The target is an HTH luxR-type domain-containing protein from Actinomycetota.

Target sequence: MTATEGRVAELAASGMINRDIAAALFVSPKTVEVHLSRIYRKLGIRSRAELYQAMQSRKSELDMSRQTPDVSGRRRL

Starting antibody Fv, numbered sequentially along each chain: VH: EVQLQQSGPELVKPGASVKMSCKASGYDFTLYAINWVKQSHGKSLEWIGRIYPQFGIVFYNQKFKGKATLTVDKSSRTAHMELRSLTSADSALYFCVRGDRNSGDYFDYWGQGTTVTVSS VL: DILLTQSPAILSVSPGERVSFSCRASQSIGYELHWYQQRTNGSPRLVIKYASSLESGIPSRFSGSGSGTDFTLSINSVESEDIADYYCQQSRSTPPTFGGGTKLEIK

The predicted pose of the binder on its target:
């Protein structure tokens, strides 16, 4: 997920409607729709109602990955 | 059960400010906008604006810019509205309301309202 | 802003009668019209969303219809608990706006 897609996903998951996301990011509502469609495909979901859960599941998988041993796992744990 | 509990009635003088509260319970506060609606004596309802609690982002009806200020305190699950430079035109019943999570198109839960009376 | 005009201002009917509430928009709003009930000293309560979808917990005697600019809320057999003010609200355009309301009275 790109940085722009990540920002749109955070705002959408916080209950922000597309028109307001567009205003907050200085883009058109159509641009927000395009980003959301890409995000939904990448997460395998169909709606923003599922988006919060999908992002929480993704965070849990990342947290588990950071706690497993590997050569790049020198992070704060 | 979803509840929006608003602060009690306010009697204030012209030129003063008032800050009212709206405490949410029964749902994840960070997932829904809180809208504010004014009901004047026997008049139709007017949308003031909404705030998205997660990041504190606010959208105002242009009519109420400079009059109303919306804020949230996530830790206490409380939204606030401050009205400044009060006049008799600001005397009304003010509701906090939750919008639909997905669309924000309709208002599914309403607080009990806070009455503001501006006396001269 | 989109203006919503509700008519009449007051409906006065006997128990068991059918009533209809009118809401007209100043421009097309598709199906983005919602209806609220407000009893005396109460808060508004969502009744109908998207012109015709009944909100959960609302009695089936309530129904909604219309699209574009002309919308109707109906109660097919009025009960005393239906005494209230009724408001329409559009969500097509920001700011969302409300009609001036229609008061339902029982004779």
């Amino acid at each position: 997920m790109t940085a722009t897609e990540g920002r749109v996903a955070e705002l959408a998951a916080s209950g922000m409607i597309n028109r307001d996301i567009a205003a907050a990011l200085f883009v058109s509502p159509k641009t927000v729709e395009v980003h959301l469609s890409r995000i939904y495909r990448k997460l395998g979901i169909r709606s923003r109602a599922e988006l919060y859960q999908a992002m929480q599941s993704r965070k849990s998988e990342l947290d588990m990955s950071r706690q497993t041993p590997d050569v790049s796992g020198r992070r704060r744990l | 059960e979803v509840q929006l509990q608003q602060s009690g009635p306010e009697l204030v003088k012209p030129g003063a400010s008032v800050k009212m509260s709206c405490k949410a319970s029964g749902y994840d506060f960070t997932l829904y906008a809180i809208n504010w609606v004014k009901q004047s004596h026997g008049k139709s309802l007017e949308w003031i604006g909404r705030i998205y609690p997660q990041f504190g982002i606010v959208f105002y009806n242009q009519k109420f810019k400079g009059k109303a200020t919306l804020t949230v305190d996530k830790s206490s699950r409380t939204a606030h509205m401050e009205l400044r430079s009060l006049t008799s035109a600001d005397s009304a019943l003010y509701f906090c309301v939750r919008g639909d999570r997905n669309s924000g198109d309709y208002f599914d839960y309403w607080g009990q309202g806070t009455t503001v009376t501006v006396s001269s | 802003d989109i203006l919503l005009t509700q008519s009449p201002a007051i409906l006065s009917v006997s128990p068991g009668e059918r009533v209809s509430f009118s809401c007209r928009a100043s421009q097309s709003i598709g199906y983005e019209l919602h209806w609220y009930q407000q009893r005396t000293n109460g808060s508004p309560r969502l009744v109908i969303k998207y012109a015709s979808s009944l909100e959960s917990g609302i009695p089936s005697r309530f129904s909604g219809s219309g699209s574009g600019t002309d919308f109707t809320l109906s109660i097919n057999s009025v009960e005393s608990e239906d005494i209230a003010d009724y408001y329409c609200q559009q969500s097509r355009s920001t700011p969302p706006t409300f009609g001036g309301g229609t008061k339902l009275e029982i004779k």

All structures and binding effects described here were computed rather than measured, and may be mistaken.

The first variant changed VH tyrosine 52 to aspartate and VH serine 103 to arginine. Tyr52, in CDR-H2, lay against target Gly15, Met16 and Asp20 and hydrogen-bonded to Asp20 and the Ile17 backbone, while Ser103, in CDR-H3, grazed Ile17. The modelled interaction got far weaker. No reliable binding position emerged, perhaps because a carboxylate had replaced the ring beside the acidic Asp20.

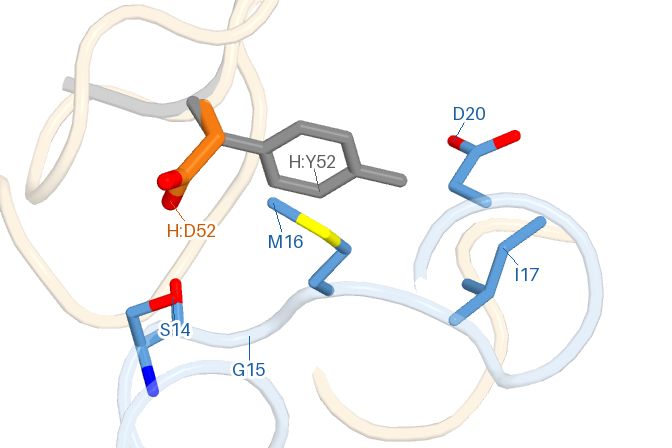
VH tyrosine 52 (gray) to aspartate (orange), overlaid on the earlier pose, with target Ser14 to Ile17 and Asp20 in blue. In every panel, a dashed line is a polar contact in that particular model; a bond that most other predictions lack is treated as absent in the text.

Next, VH phenylalanine 59 was changed to asparagine and VH asparagine 102 to glutamine. Phe59 rested on target Asp20 and Ala23, and Asn102 brushed Arg48 and Ala49. The pair came out behind in the prediction, and its placement was uncertain. Either the lost aromatic surface or the longer amide could have been responsible.

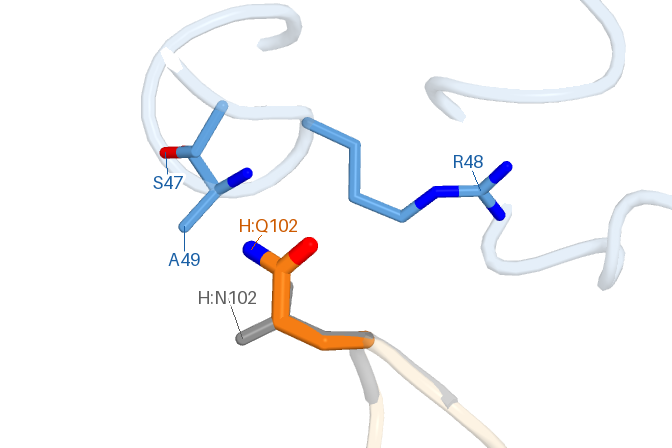
VH asparagine 102 to glutamine, overlaid on the earlier pose, with target Ser47, Arg48 and Ala49.

VH arginine 50, which formed a salt bridge with target Asp20, was changed to histidine, along with VH serine 103, at the edge of Ile17, to methionine. This was predicted to be highly deleterious, and no dependable complex was obtained. Histidine is shorter and mostly uncharged, so loss of the bridge was a plausible cause, though the methionine may have contributed.

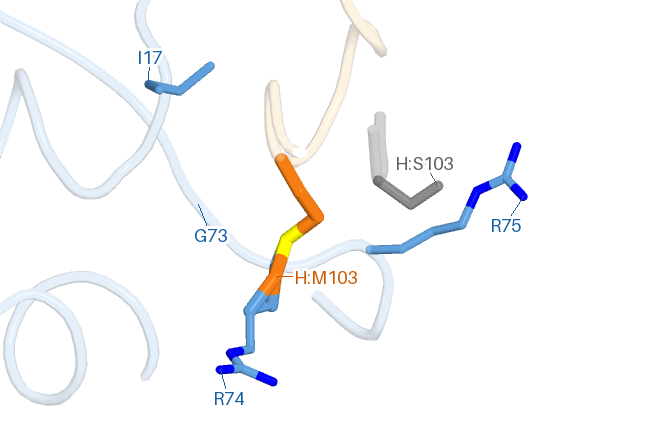
VH serine 103 to methionine, with target Ile17, Gly73, Arg74 and Arg75.

Another variant combined VH serine 103 to asparagine with VL threonine 94 to valine. Besides the serine's light contact with target Ile17, this involved a hydrogen bond from Thr94, in CDR-L3, to Arg19. The variant underperformed in silico and could not be placed with confidence. Valine resembles threonine in shape but lacks its hydroxyl, which may have mattered, although the changes were not separated.

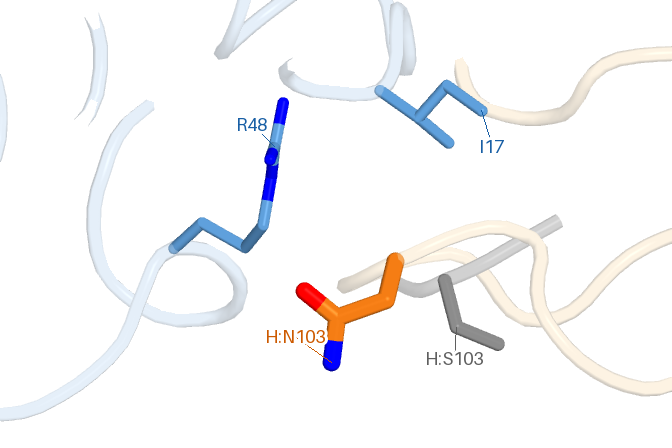
VH serine 103 to asparagine, with target Ile17 and Arg48.

VL serine 93, in marginal contact with target Arg19, was changed to lysine. The change was predicted to be neutral. Lys93 made no lasting contact with the target, which suggested that this side chain contributed little.

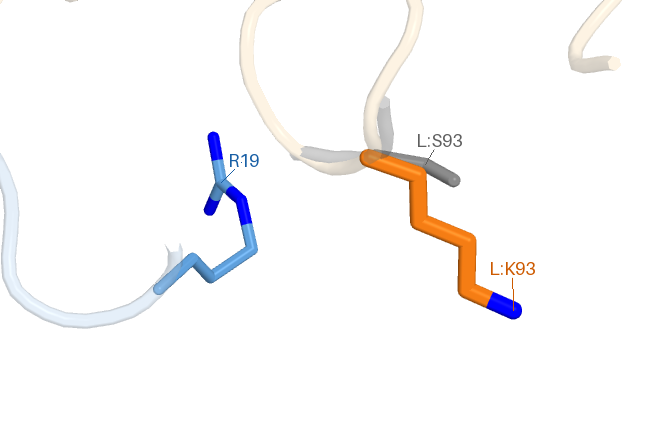
VL serine 93 to lysine, with target Arg19.

VH serine 103, bordering target Ile17, was then changed to aspartate on its own. The modelled interaction stayed about the same. Asp103 also only skimmed Ile17, and VH Phe59 gained contact with Met16. The serine itself seemed dispensable, but the starting antibody remained the best design so far.

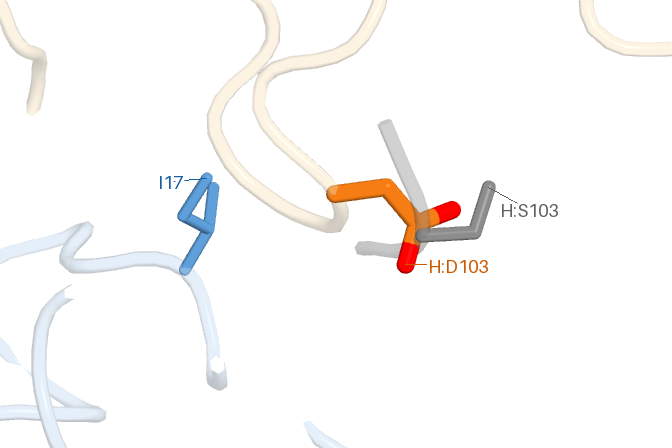
VH serine 103 to aspartate, with target Ile17.

VH phenylalanine 55, whose ring lay against target Glu10 and Leu11, was changed to valine. This was predicted to be tolerated, without any gain. Val55 only brushed Ser14 and Met16, while VH Phe59 traded Ala23 for Met16. The ring's contacts were apparently not essential.

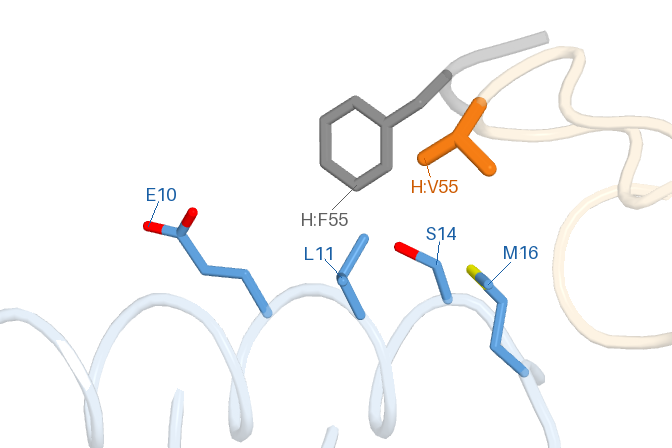
VH phenylalanine 55 to valine, with target Glu10, Leu11, Ser14 and Met16.

In CDR-H1, VH aspartate 28, which grazed target Tyr52, was changed to isoleucine. The variant came out ahead in the prediction and became the best design so far. Ile28 touched the tyrosine just as lightly, so the contacts did not explain the gain. A nonpolar side chain may simply have suited an aromatic neighbour better than a charge did.

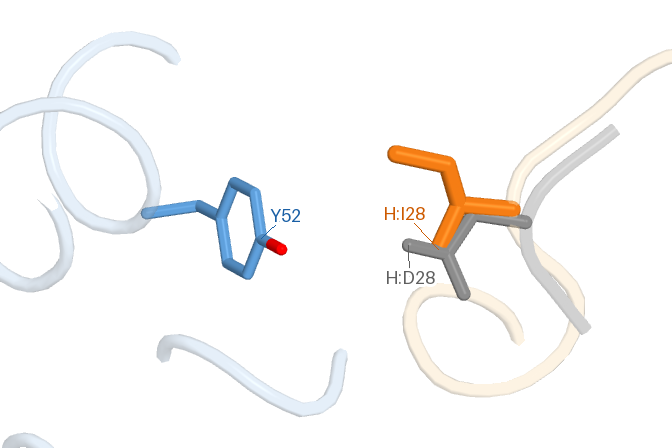
VH aspartate 28 to isoleucine, with target Tyr52.

With Ile28 retained, VH arginine 101 was changed to glycine. The arginine had loosely touched target Gly15, Arg48, Ala49 and Tyr52. The modelled interaction got weaker. Gly101 had no persistent target contact; in this background, the lost touches or a more flexible CDR-H3 may have been costly.

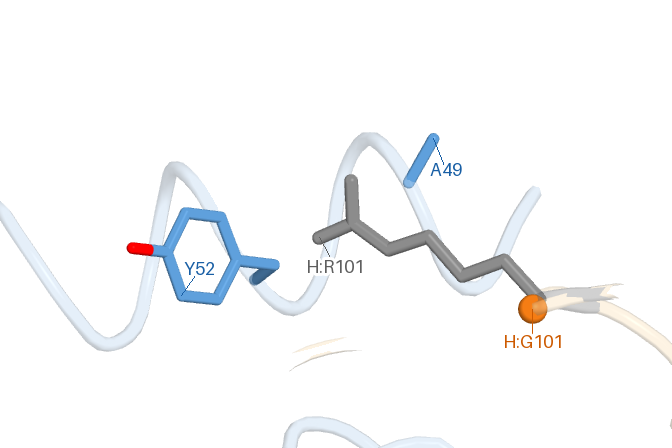
VH arginine 101 to glycine, with target Ala49 and Tyr52.

The next variant changed VH leucine 31 to valine and VH aspartate 105 to glutamate. Leu31 sat against target Tyr52, whereas Asp105 had no regular partner on the target. It outperformed the best design so far in silico, and both changes were carried forward. Val31 kept the tyrosine contact, VH Ile28 now settled against the same residue, and VH Phe59 reached Met16. Glu105 lightly touched Ile17 and Arg19. The smaller valine may have made room for Ile28, and the longer acid may have approached the arginine more easily, but neither was tested alone.

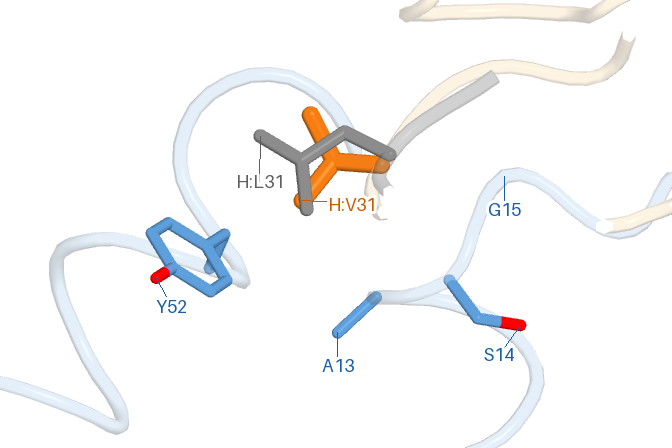
VH leucine 31 to valine, with target Ala13, Ser14, Gly15 and Tyr52.

VH tyrosine 52 was then changed to alanine, and VH phenylalanine 59 to tyrosine. The former held its hydrogen bonds and packing between target Gly15 and Asp20, and the latter covered Met16, Asp20 and Ala23. The combination was predicted to be severely damaging. Ala52 still met Gly15 and Met16 but made no hydrogen bonds, and Tyr59 retained only Asp20. The antibody shifted, and VH Phe55, Ile57 and Asn102 lost contact with target Leu11, Met16 and Ala49, respectively. New contacts from VH Ile28 to Ala49 and Gln53, and a backbone hydrogen bond between VH Thr30 and Gly15, evidently did not compensate.

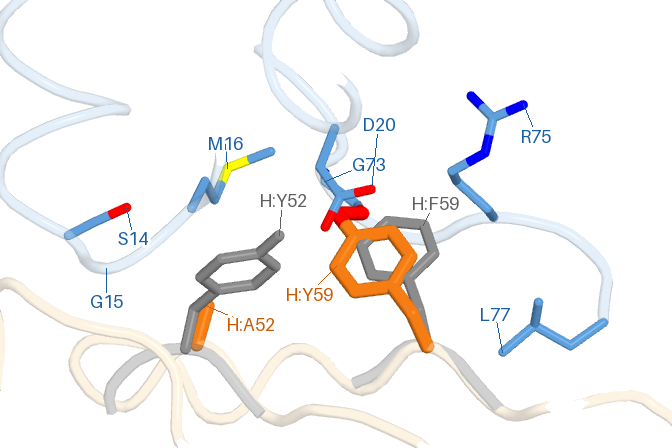
VH tyrosine 52 to alanine and phenylalanine 59 to tyrosine, with the old binder overlaid on the new pose, near target Ser14, Gly15, Met16 and Asp20.

VH asparagine 102 and VL threonine 94 were both changed to aspartate. Asn102 by now lay against target Ala49 and hydrogen-bonded to its backbone, while its own backbone bonded to Arg48; Thr94 bonded to Arg19. The prediction put this variant behind. Asp102 kept only a faint contact with Arg48. Asp94 formed a salt bridge with Arg19 but also came close to Asp20, so repulsion and the lost hydrogen bonds may have outweighed the new attraction.

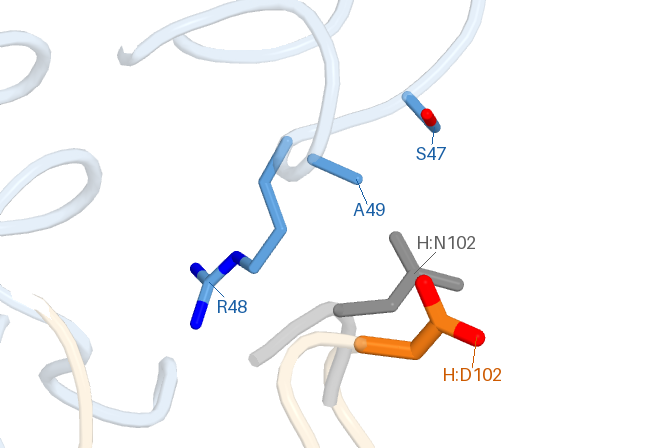
VH asparagine 102 to aspartate, with target Ser47, Arg48 and Ala49.

VH asparagine 102 to aspartate was also paired with VH arginine 101 to glycine. Arg101 skirted target Arg48, Ala49 and Tyr52, beside the hydrogen bonds of Asn102 to Arg48 and Ala49. This pair was predicted to be neutral. Gly101 grazed Ile17 and Arg48, Asp102 formed a salt bridge with Arg48, and the backbone of VH residues 102 and 103 bonded to Asn18, Arg48 and Arg19. The loop seemed to have exchanged one set of contacts for a comparable one.

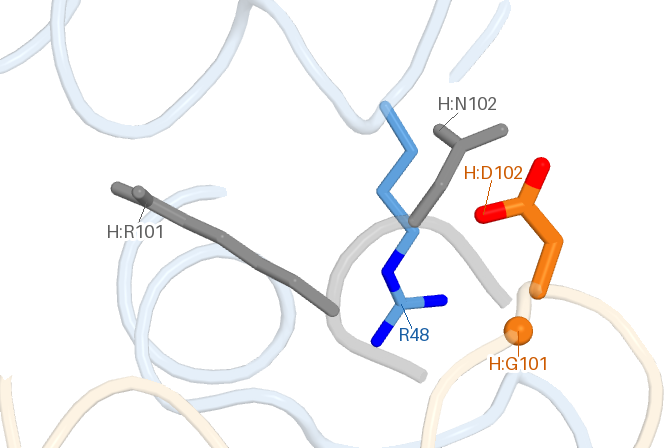
VH arginine 101 to glycine and asparagine 102 to aspartate, with the old binder overlaid on the new pose, beside target Arg48.

VH tyrosine 52 to aspartate was then made alone, at the residue that covered target Gly15 and Met16 and bonded to Ile17 and Asp20. The variant underperformed badly in silico, with no trustworthy pose. This change was therefore damaging by itself. Since the alanine variant had also fared poorly, loss of the ring and hydroxyl was a likelier common cause than charge repulsion.

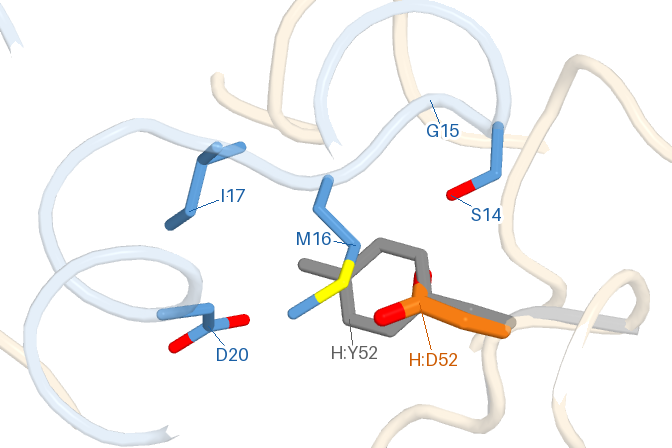
VH tyrosine 52 to aspartate, overlaid on the earlier pose, with target Ser14 to Ile17 and Asp20.

VH arginine 101, still loosely touching target Arg48, Ala49 and Tyr52, was changed to glycine alone, now alongside VH Val31 and Glu105. The modelled interaction was essentially unchanged, and the arginine was kept. Gly101 brushed Ile17 and Arg48. VH Asn102 lost its packing against Ala49, but the backbone of residues 102 and 103 again bonded to Asn18 and Arg19, which may have offset the loss seen in the earlier background.

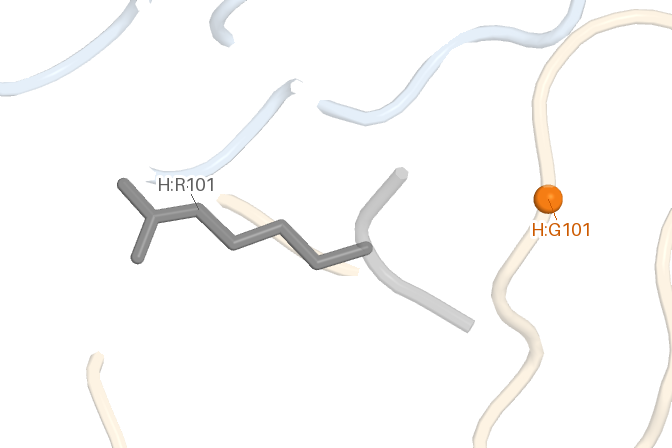
VH arginine 101 to glycine, with the old binder overlaid on the new pose and no target residue near enough to draw.

In CDR-H1, VH tyrosine 32 was changed to histidine and VH alanine 33 to glycine. Tyr32 grazed target Ser14, and Ala33 made no consistent contact. The pair was predicted to be beneficial and was kept. His32 lightly touched Ser14 and Gly15, and Gly33 just reached Gly15. Smaller residues may have let the loop approach more closely, though such faint contacts explained little.

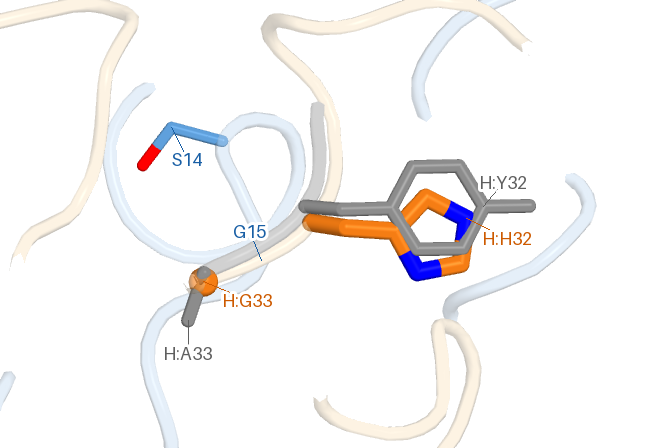
VH tyrosine 32 to histidine and alanine 33 to glycine, with target Ser14 and Gly15.

That variant was the best overall, with a confidently modelled interface and a predicted interaction far stronger than at the start. It carried VH Ile28, Val31, His32, Gly33 and Glu105, with VL unchanged.

Final sequence: VH: EVQLQQSGPELVKPGASVKMSCKASGYIFTVHGINWVKQSHGKSLEWIGRIYPQFGIVFYNQKFKGKATLTVDKSSRTAHMELRSLTSADSALYFCVRGDRNSGEYFDYWGQGTTVTVSS VL: DILLTQSPAILSVSPGERVSFSCRASQSIGYELHWYQQRTNGSPRLVIKYASSLESGIPSRFSGSGSGTDFTLSINSVESEDIADYYCQQSRSTPPTFGGGTKLEIK

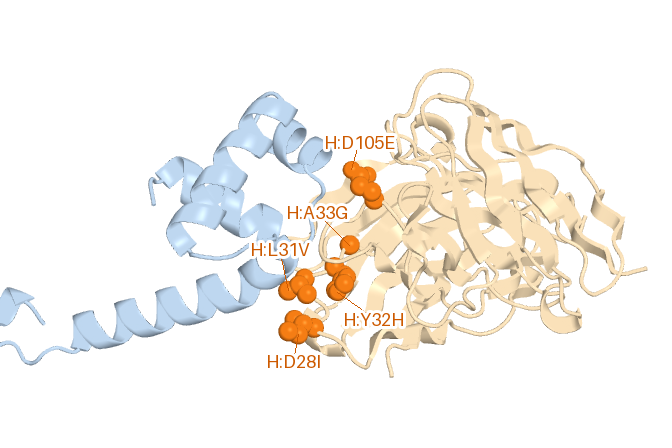
The final complex, with the target pale blue, the binder pale orange and the changed side chains as orange spheres.

The predictions favor a binder centred on the target's stretch from Gly15 to Asp20. The clearest requirement was VH Tyr52, whose ring covered Gly15 and Met16 and which hydrogen-bonded to Ile17 and Asp20. They also support a long cation at VH 50 for Asp20 and phenylalanine at VH 59 over Met16 and Ala23, although these positions were changed only in pairs.

Around that core, target Tyr52 appeared to prefer branched nonpolar residues at VH 28 and 31, with smaller residues following at 32 and 33. In the final model, target Arg19 formed a salt bridge with VH Glu105 and hydrogen bonds with VL Thr94 and the backbone of VL Ser91 and Arg92, while VH Asn102 engaged Arg48 and Ala49. VH 55, VH 103 and VL 93 each tolerated a substitution. The predictions argue against shrinking VH Tyr52, restoring an acid at VH 28 and, less certainly, placing an acid at VL 94, where reaching target Arg19 also meant approaching Asp20.